Minibinder edits against copper homeostasis protein CutF

Target, CutF from Myroides: MKRRNLAVLTVVAMSVLTLTSCKKEVKETTEPTAVEEVTPTEVMADNSKNSLDWAGTYTGTIPCADCPGIDETIELKEDGTFKLVDHYQDRKDGHFEEEGKYEWDATGNKITLTLKDGSTKQAAVHEGSLLLLDQEGNEITGSLAENYRLKKQ

Starting binder: QRRRPFNERVFRDVVRRVRRWFKDEKLRRAVLRRVAILKRRVRYVQDFLREFRAALKRIFKKLGPRLRRRASQIGAQIINAIQAKYVDQ

A model of the two together, with the target as the first chain:
């Protein structure tokens, strides 16, 4: 590639260091909000929190920008705490363990884990799996989407 | 050799075979033009993503372990979002 393209790529890559979230696309004002539940959260509806056997240990290998992959384990406990273990493949200092609190969102279908550094990790809770979400709480799509699914042991 | 990896010999062979099966040269040209445009767009984005990942690798090597931990994950989400939007159609 040309030197100008390399310089542009370097600038964009440096911007990642200052951002903590994926950009939110505010493209059109007429979004197809096909299925919308604006119902109050106090209504008892079936959701992951009240209907699934969600407590337990989930594992998988998620994508890594500068390594082959991240072997991630999340244990969800019924007391509202979690244990997170990350092993970055082919990285010398690539092992991390931490504990913290998680909370359910208003729908009872998603959780937010608060990490030691104050950042968050969001996941949709499905039967037998956790689907890790992007920094905006949206599902990750495309050919790599299933790589963000942690399966229950 | 050139920077463009698109193999024109292979593409010409495809054109020849398509032309033999279609009696309508206008339809044949329109289909092949659209395929070529789509392939060029995807190839361009894949080249960008390859160089972007290489740049991230160089930058992330300079970070301490805690910051690199998050950067590696966020960088992967950015790469995937670009690929999902522009490559995986």
């Amino acid at each position: 590639m040309k030197r100008r393209n390399l310089a542009v790529l370097t600038v964009v890559a440096m911007s990642v260091l200052t951002l903590t979230s994926c950009k939110k696309e505010v493209k059109e004002t007429t979004e197809p909000t096909a299925v919308e539940e604006v119902t109050p959260t106090e209504v008892m509806a079936d959701n992951s929190k009240n209907s699934l056997d969600w407590a337990g240990t989930y594992t998988g290998t998620i994508p890594c920008a500068d390594c082959p992959g991240i072997d991630e384990t999340i244990e969800l406990k019924e007391d509202g705490t979690f244990k997170l273990v990350d092993h970055y493949q082919d990285r010398k200092d690539g092992h991390f363990e931490e504990e913290g609190k998680y909370e359910w969102d208003a729908t009872g279908n998603k959780i937010t884990l608060t990490l030691k550094d104050g950042s968050t990790k969001q996941a949709a809770v499905h039967e037998g799996s956790l689907l890790l979400l992007d920094q905006e709480g949206n599902e990750i799509t495309g050919s790599l989407a299933e790589n963000y699914r942690l399966k229950k042991q | 050799q050139r920077r463009r990896p698109f193999n024109e010999r292979v593409f010409r062979d495809v054109v020849r075979r398509v032309r033999r099966w279609f009696k309508d040269e206008k339809l044949r040209r329109a289909v092949l033009r659209r395929v070529a445009i789509l392939k060029r767009r995807v190839r361009y984005v894949q080249d960008f993503l390859r160089e972007f990942r290489a740049a991230l690798k160089r930058i992330f090597k300079k970070l301490g372990p805690r910051l690199r931990r998050r950067a590696s994950q966020i960088g992967a989400q950015i790469i995937n979002a670009i690929q999902a939007k522009y490559v995986d159609q």

All structures and outcomes here are model predictions, so experiments might show something different.

Round 1. With p.Arg69Thr + p.Gln83Asn, predicted binding weakens sharply. In the starting design, binder Arg69 forms salt bridges with target Asp86 and Glu98 and lies against Tyr88 and Phe96, while binder Gln83 only grazes target Ser143. The variant cannot be placed reliably. Threonine lacks arginine's charge and reach, which probably matters more than the shorter amide. The starting sequence remains the working design.

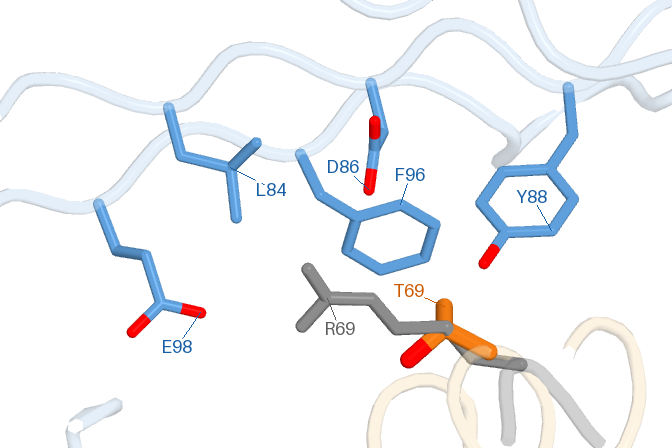
The p.Arg69Thr edit, with the old side chain gray, the new one orange, and target residues including Asp86, Tyr88 and Glu98 blue. In every panel, a dashed line is a polar contact in that particular model; the text follows the consensus of the predictions, so the two can differ.

Round 2. p.Glu51Arg + p.Arg70Leu in the binder: predicted to bind less well than the working design. Binder Glu51 rests on target Leu9, and binder Arg70 brushes target Leu115, Asp117 and Ser119. Neither replacement keeps a stable contact. The binder shifts, and its Asp88 loses a hydrogen bond to the target's Ser143 backbone. Either edit could be responsible, and both are dropped.

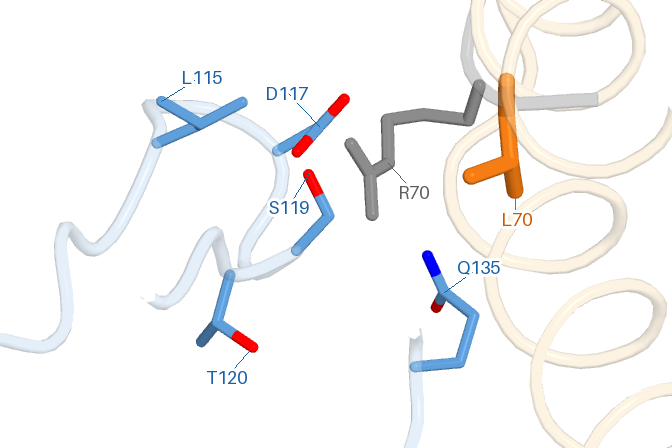
The p.Arg70Leu edit with target Leu115, Asp117 and Ser119.

Round 3. Introduced into the binder, p.Arg68Tyr + p.Asp88Tyr gives a greatly improved predicted affinity. Binder Arg68 pairs with target Asp66 but sits near the positive Arg91; neutral tyrosine hydrogen-bonds to both and also contacts target Tyr88. Binder loop position 88 trades hydrogen bonds with target Ser143 for packing against Leu144. The pose shifts, and in binder helix 1, Arg20 gains a salt bridge and Trp21 a hydrogen bond to target Glu136. This added anchorage may explain the gain, though neither edit is isolated. Both enter the working design.

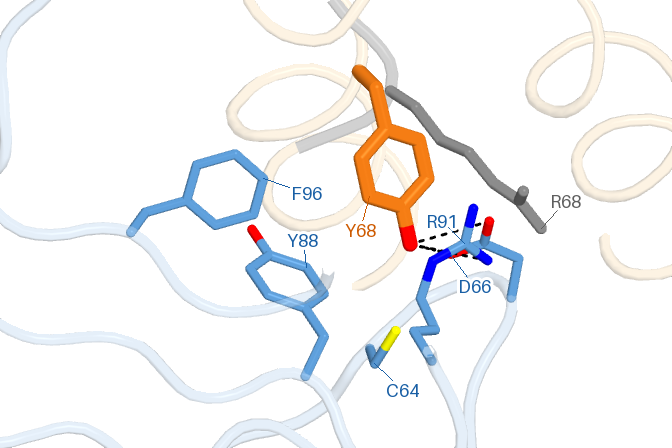
The p.Arg68Tyr edit with target Asp66, Tyr88 and Arg91.

Round 4. With p.Arg20Gln + p.Phe60Asn, modelled binding weakens. Uncharged binder Gln20 scarcely reaches target Glu136, so that salt bridge disappears. In binder helix 3, Asn60 keeps phenylalanine's contact with target Asp66 and adds a hydrogen bond, but binder Gln77 loses its bonds to target Leu133 and Gln135. The losses plausibly outweigh the gains, and neither edit is kept.

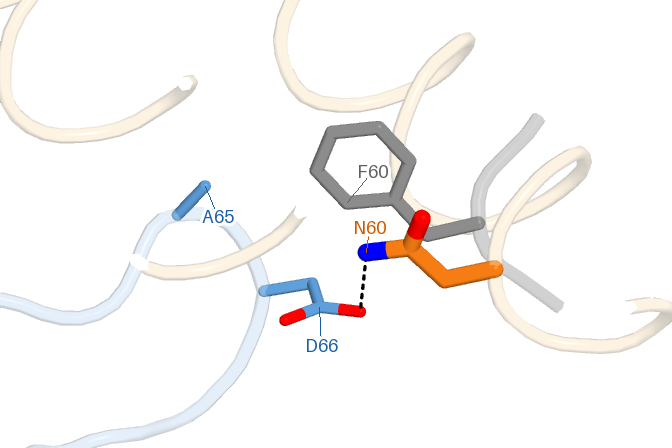
The p.Phe60Asn edit with target Ala65 and Asp66.

Round 5. p.Arg53Ile + p.Ala84Trp in the binder: expected to bind far more poorly than the working design. Binder Arg53, in helix 3, hydrogen-bonds to the backbone of target Cys64 and Ala65, which an isoleucine side chain cannot do. Binder Ala84 lightly touches target Ile140, Thr141 and Leu144, where tryptophan may be too large. Without a dependable pose for the variant, both explanations remain open. The pair is discarded.

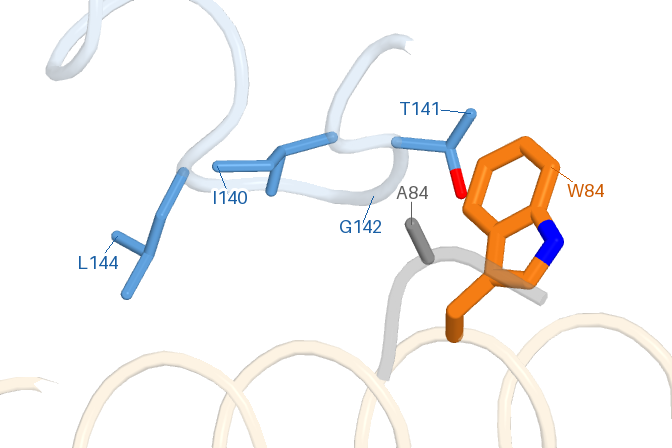
The p.Ala84Trp edit with target Ile140, Thr141 and Leu144.

Round 6. Introducing p.Phe60Ala + p.Arg70Lys leaves the computed affinity about the same. Binder Ala60 retains little of the ring's contact with target Asp66. Binder Lys70 gives up arginine's contacts with target Leu115 and Thr120, keeps a hydrogen bond to Ser119 and gains a salt bridge with Asp117. Both positions may be tolerant, or a loss and a gain may cancel. The working design is unchanged.

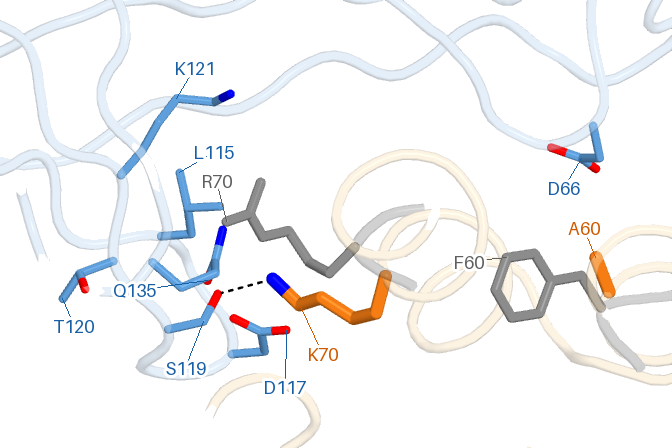
The p.Phe60Ala + p.Arg70Lys edits with target Asp66, Leu115, Asp117 and Ser119.

Round 7. With p.Arg20Asp + p.Gln83Ser, binding is predicted to weaken. Binder Asp20 puts a negative charge beside target Glu136, where arginine forms a salt bridge. The short binder Ser83 also loses glutamine's packing against target Leu144. Repulsion and lost packing could both contribute, and the edits are set aside.

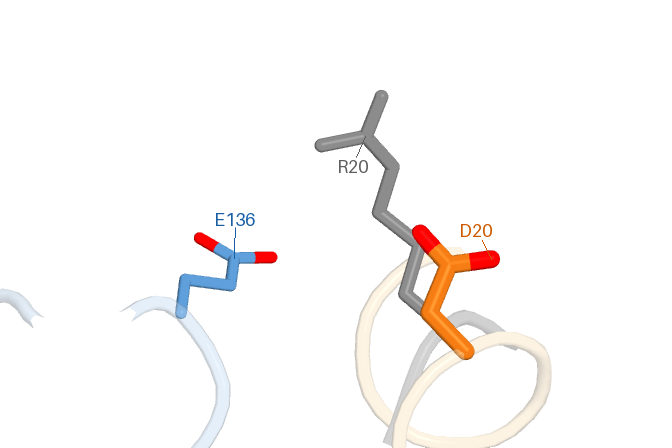
The p.Arg20Asp edit with target Glu136.

Round 8. p.Tyr68Phe + p.Gln77Leu in the binder: modelled as a poorer binder than the working design. Lacking the hydroxyl, binder Phe68 makes no hydrogen bonds to target Asp66 or Arg91. Binder Leu77 still lies against target Asp134, Ile140 and Tyr148, but loses glutamine's bonds to Gln135 and the Leu133 backbone. Both replacements still pack, suggesting that polar groups matter at one or both sites. Neither is retained.

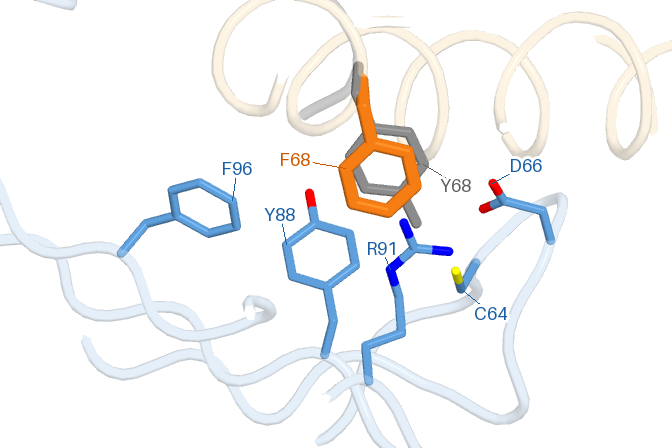
The p.Tyr68Phe edit with target Asp66, Tyr88, Arg91 and Phe96.

Round 9. Introduced into the binder, p.Pro65Arg + p.Ser72Met severely compromises predicted affinity. Binder Pro65 only skims target Phe96. Binder Ser72 sits close enough to target Ala65 for their backbones to hydrogen-bond, and also bonds to Asp66. Methionine removes the hydroxyl and may crowd this close approach, although no trustworthy pose emerges to confirm it. The working design stands.

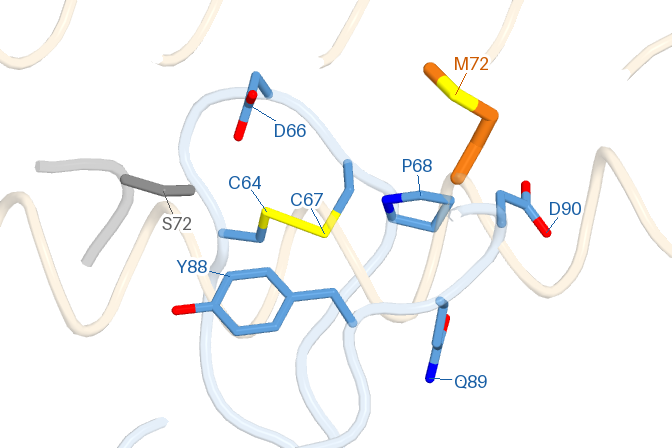
The p.Ser72Met variant laid onto the earlier design's pose, with target Cys64, Asp66 and Tyr88.

Round 10. With p.Arg69Glu + p.Ala81Val, computed binding falls steeply. Glutamate at binder position 69 would face target Asp86 and Glu98, probably turning arginine's attraction into repulsion. Valine adds bulk where binder Ala81 meets target Ile140, and suits a helix less well. The variant's placement is too uncertain to check either idea, and both edits are dropped.

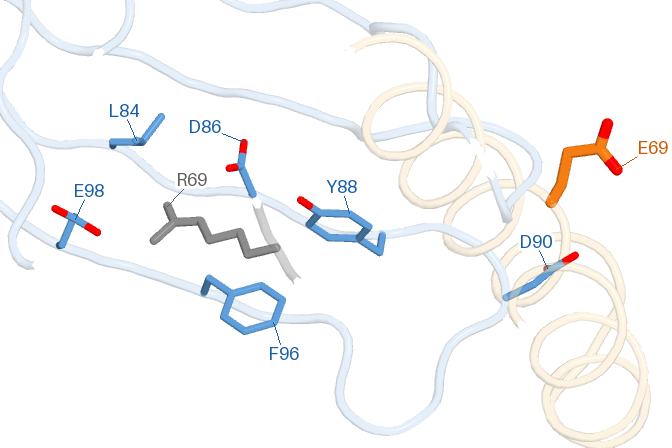
The p.Arg69Glu variant overlaid on the earlier design's pose, with target Asp86, Tyr88 and Glu98.

Round 11. p.Arg16Tyr + p.Gln77Tyr in the binder: predicted to be a much poorer binder than the working design. Tyrosine cannot replace the salt bridge from binder Arg16 to target Glu136. At binder position 77, its ring may not fit the space glutamine occupies among target Asp134, Ile140 and Tyr148. No convincing bound arrangement is found, and neither edit is carried forward.

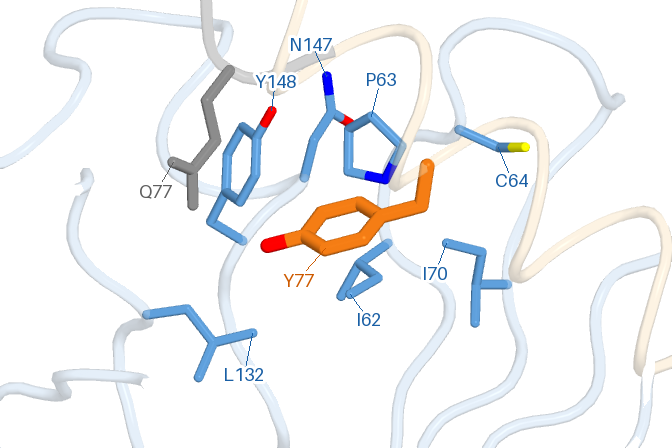
The p.Gln77Tyr variant laid onto the earlier design's pose, with target Ile62, Leu132 and Tyr148.

Round 12. Introducing p.Arg69Lys + p.Ala81Gly gives a greatly reduced modelled affinity. Lysine keeps the charge at binder position 69 but lacks arginine's flat, branched tip, which may be needed to engage target Asp86 and Glu98 together. However, binder Gly81 also removes the methyl group next to target Ile140 and may loosen helix 4. With two edits and an unresolved pose, lysine alone cannot be blamed. Both are discarded.

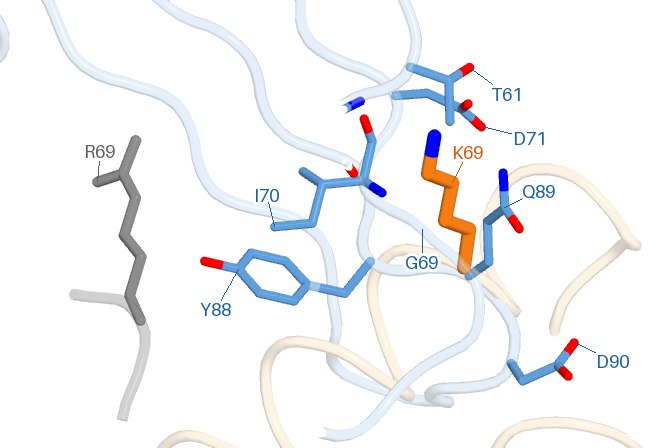
The p.Arg69Lys variant overlaid on the earlier design's pose, with target Ile70, Asp71, Tyr88 and Asp90.

Round 13. With p.Arg20Tyr + p.Ala84Phe, predicted binding declines. Binder Phe84 gains packing against target Thr141 and Gly142, but binder Tyr20 makes no lasting contact in place of the salt bridge to target Glu136. Binder Asn80 and Gln83 also lose packing against target Ile140 and Leu144, respectively. The new ring contact apparently fails to compensate, so the working design stays.

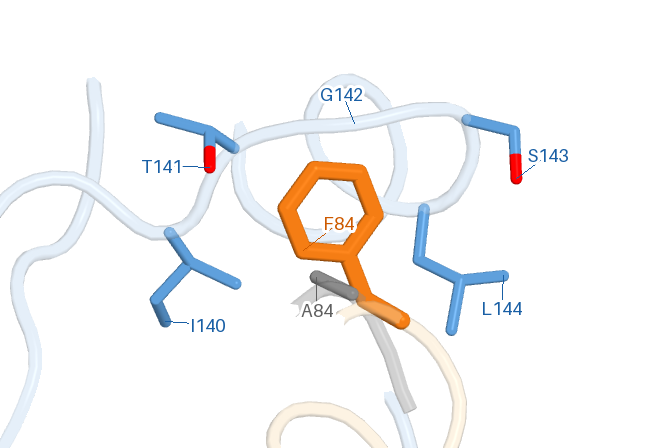
The p.Ala84Phe edit with target Thr141, Gly142 and Leu144.

Round 14. p.Lys57Ser + p.Ala76Phe in the binder: expected to bind much less well than the working design. Binder Ala76 nestles against target loop residues Pro63, Cys64 and Ala65, probably leaving no room for a ring. Serine may also be too short to preserve binder Lys57's contact with target Asp66. The variant has no reliable bound position and is not kept.

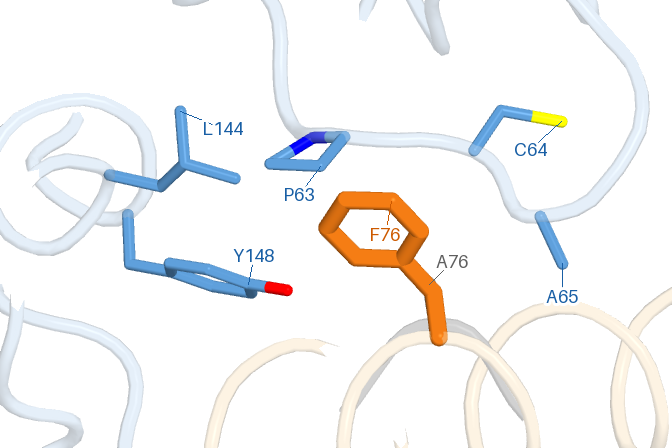
The p.Ala76Phe edit with target Pro63, Cys64 and Ala65.

Round 15. Introduced into the binder, p.Tyr68Arg + p.Ile79Leu gives an improved predicted affinity. Restored binder Arg68 regains its salt bridge with target Asp66, despite the nearby Arg91, and binder Ser72 again hydrogen-bonds to target Arg91. Binder Leu79 just reaches target Ala65, whereas isoleucine has no stable contact. The salt bridge or a subtle change in helix packing could be responsible. The result also suggests that tyrosine at 68 is not essential to the gain in round 3. Both edits are kept.

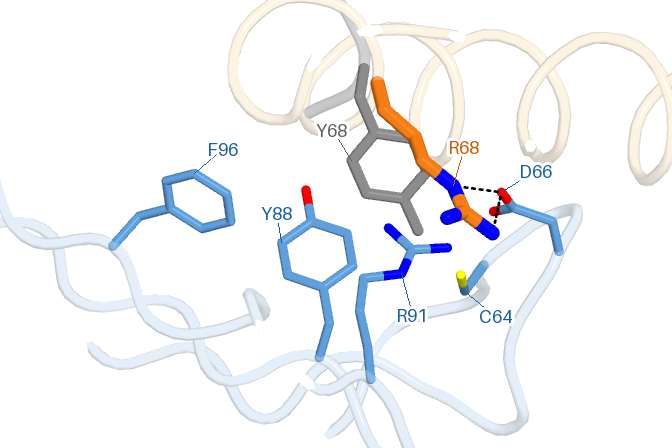
The p.Tyr68Arg edit with target Asp66, Tyr88 and Arg91.

The best design overall comes from round 15: QRRRPFNERVFRDVVRRVRRWFKDEKLRRAVLRRVAILKRRVRYVQDFLREFRAALKRIFKKLGPRLRRRASQIGAQILNAIQAKYVYQ

It differs from the start only by p.Ile79Leu + p.Asp88Tyr, yet has a confidently modelled interface and far better predicted binding. Direct contacts do not explain this, since binder Leu79 hardly meets the target and binder Tyr88 no longer rests on target Leu144. An indirect effect on the pose is plausible.

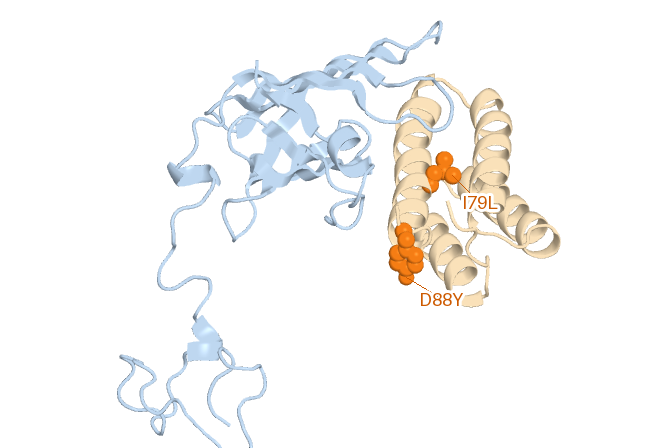
The whole complex, with the target pale blue, the binder pale orange, and the side chains from p.Ile79Leu + p.Asp88Tyr as orange spheres.

For this target, the predictions favor a binder that presents arginines to acidic patches and small residues along the closest approach. Helix 4 carries most of the interface, with Arg69 facing target Asp86 and Glu98, and Arg68, or a hydrogen-bonding tyrosine, facing target Asp66. Small binder Ser72 and Ala76 fit the target loop around Ala65, and binder Ala81 meets target Ile140. The amides of binder Gln73, Gln77 and Asn80 supply both packing and hydrogen bonds. From helix 1, Arg16, Arg17 and Arg20 engage target Asp134 and Glu136, supported by binder Trp21, while binder Arg53 holds the target backbone. Binder positions 60 and 70 appear more forgiving.

Because the edits come in pairs, each preference is an inference. The predictions disfavor replacing binder Arg69, possibly even with lysine, removing the positive charge at 16, 20 or 53, adding bulk at 72 or 76, and giving up the amide at 77.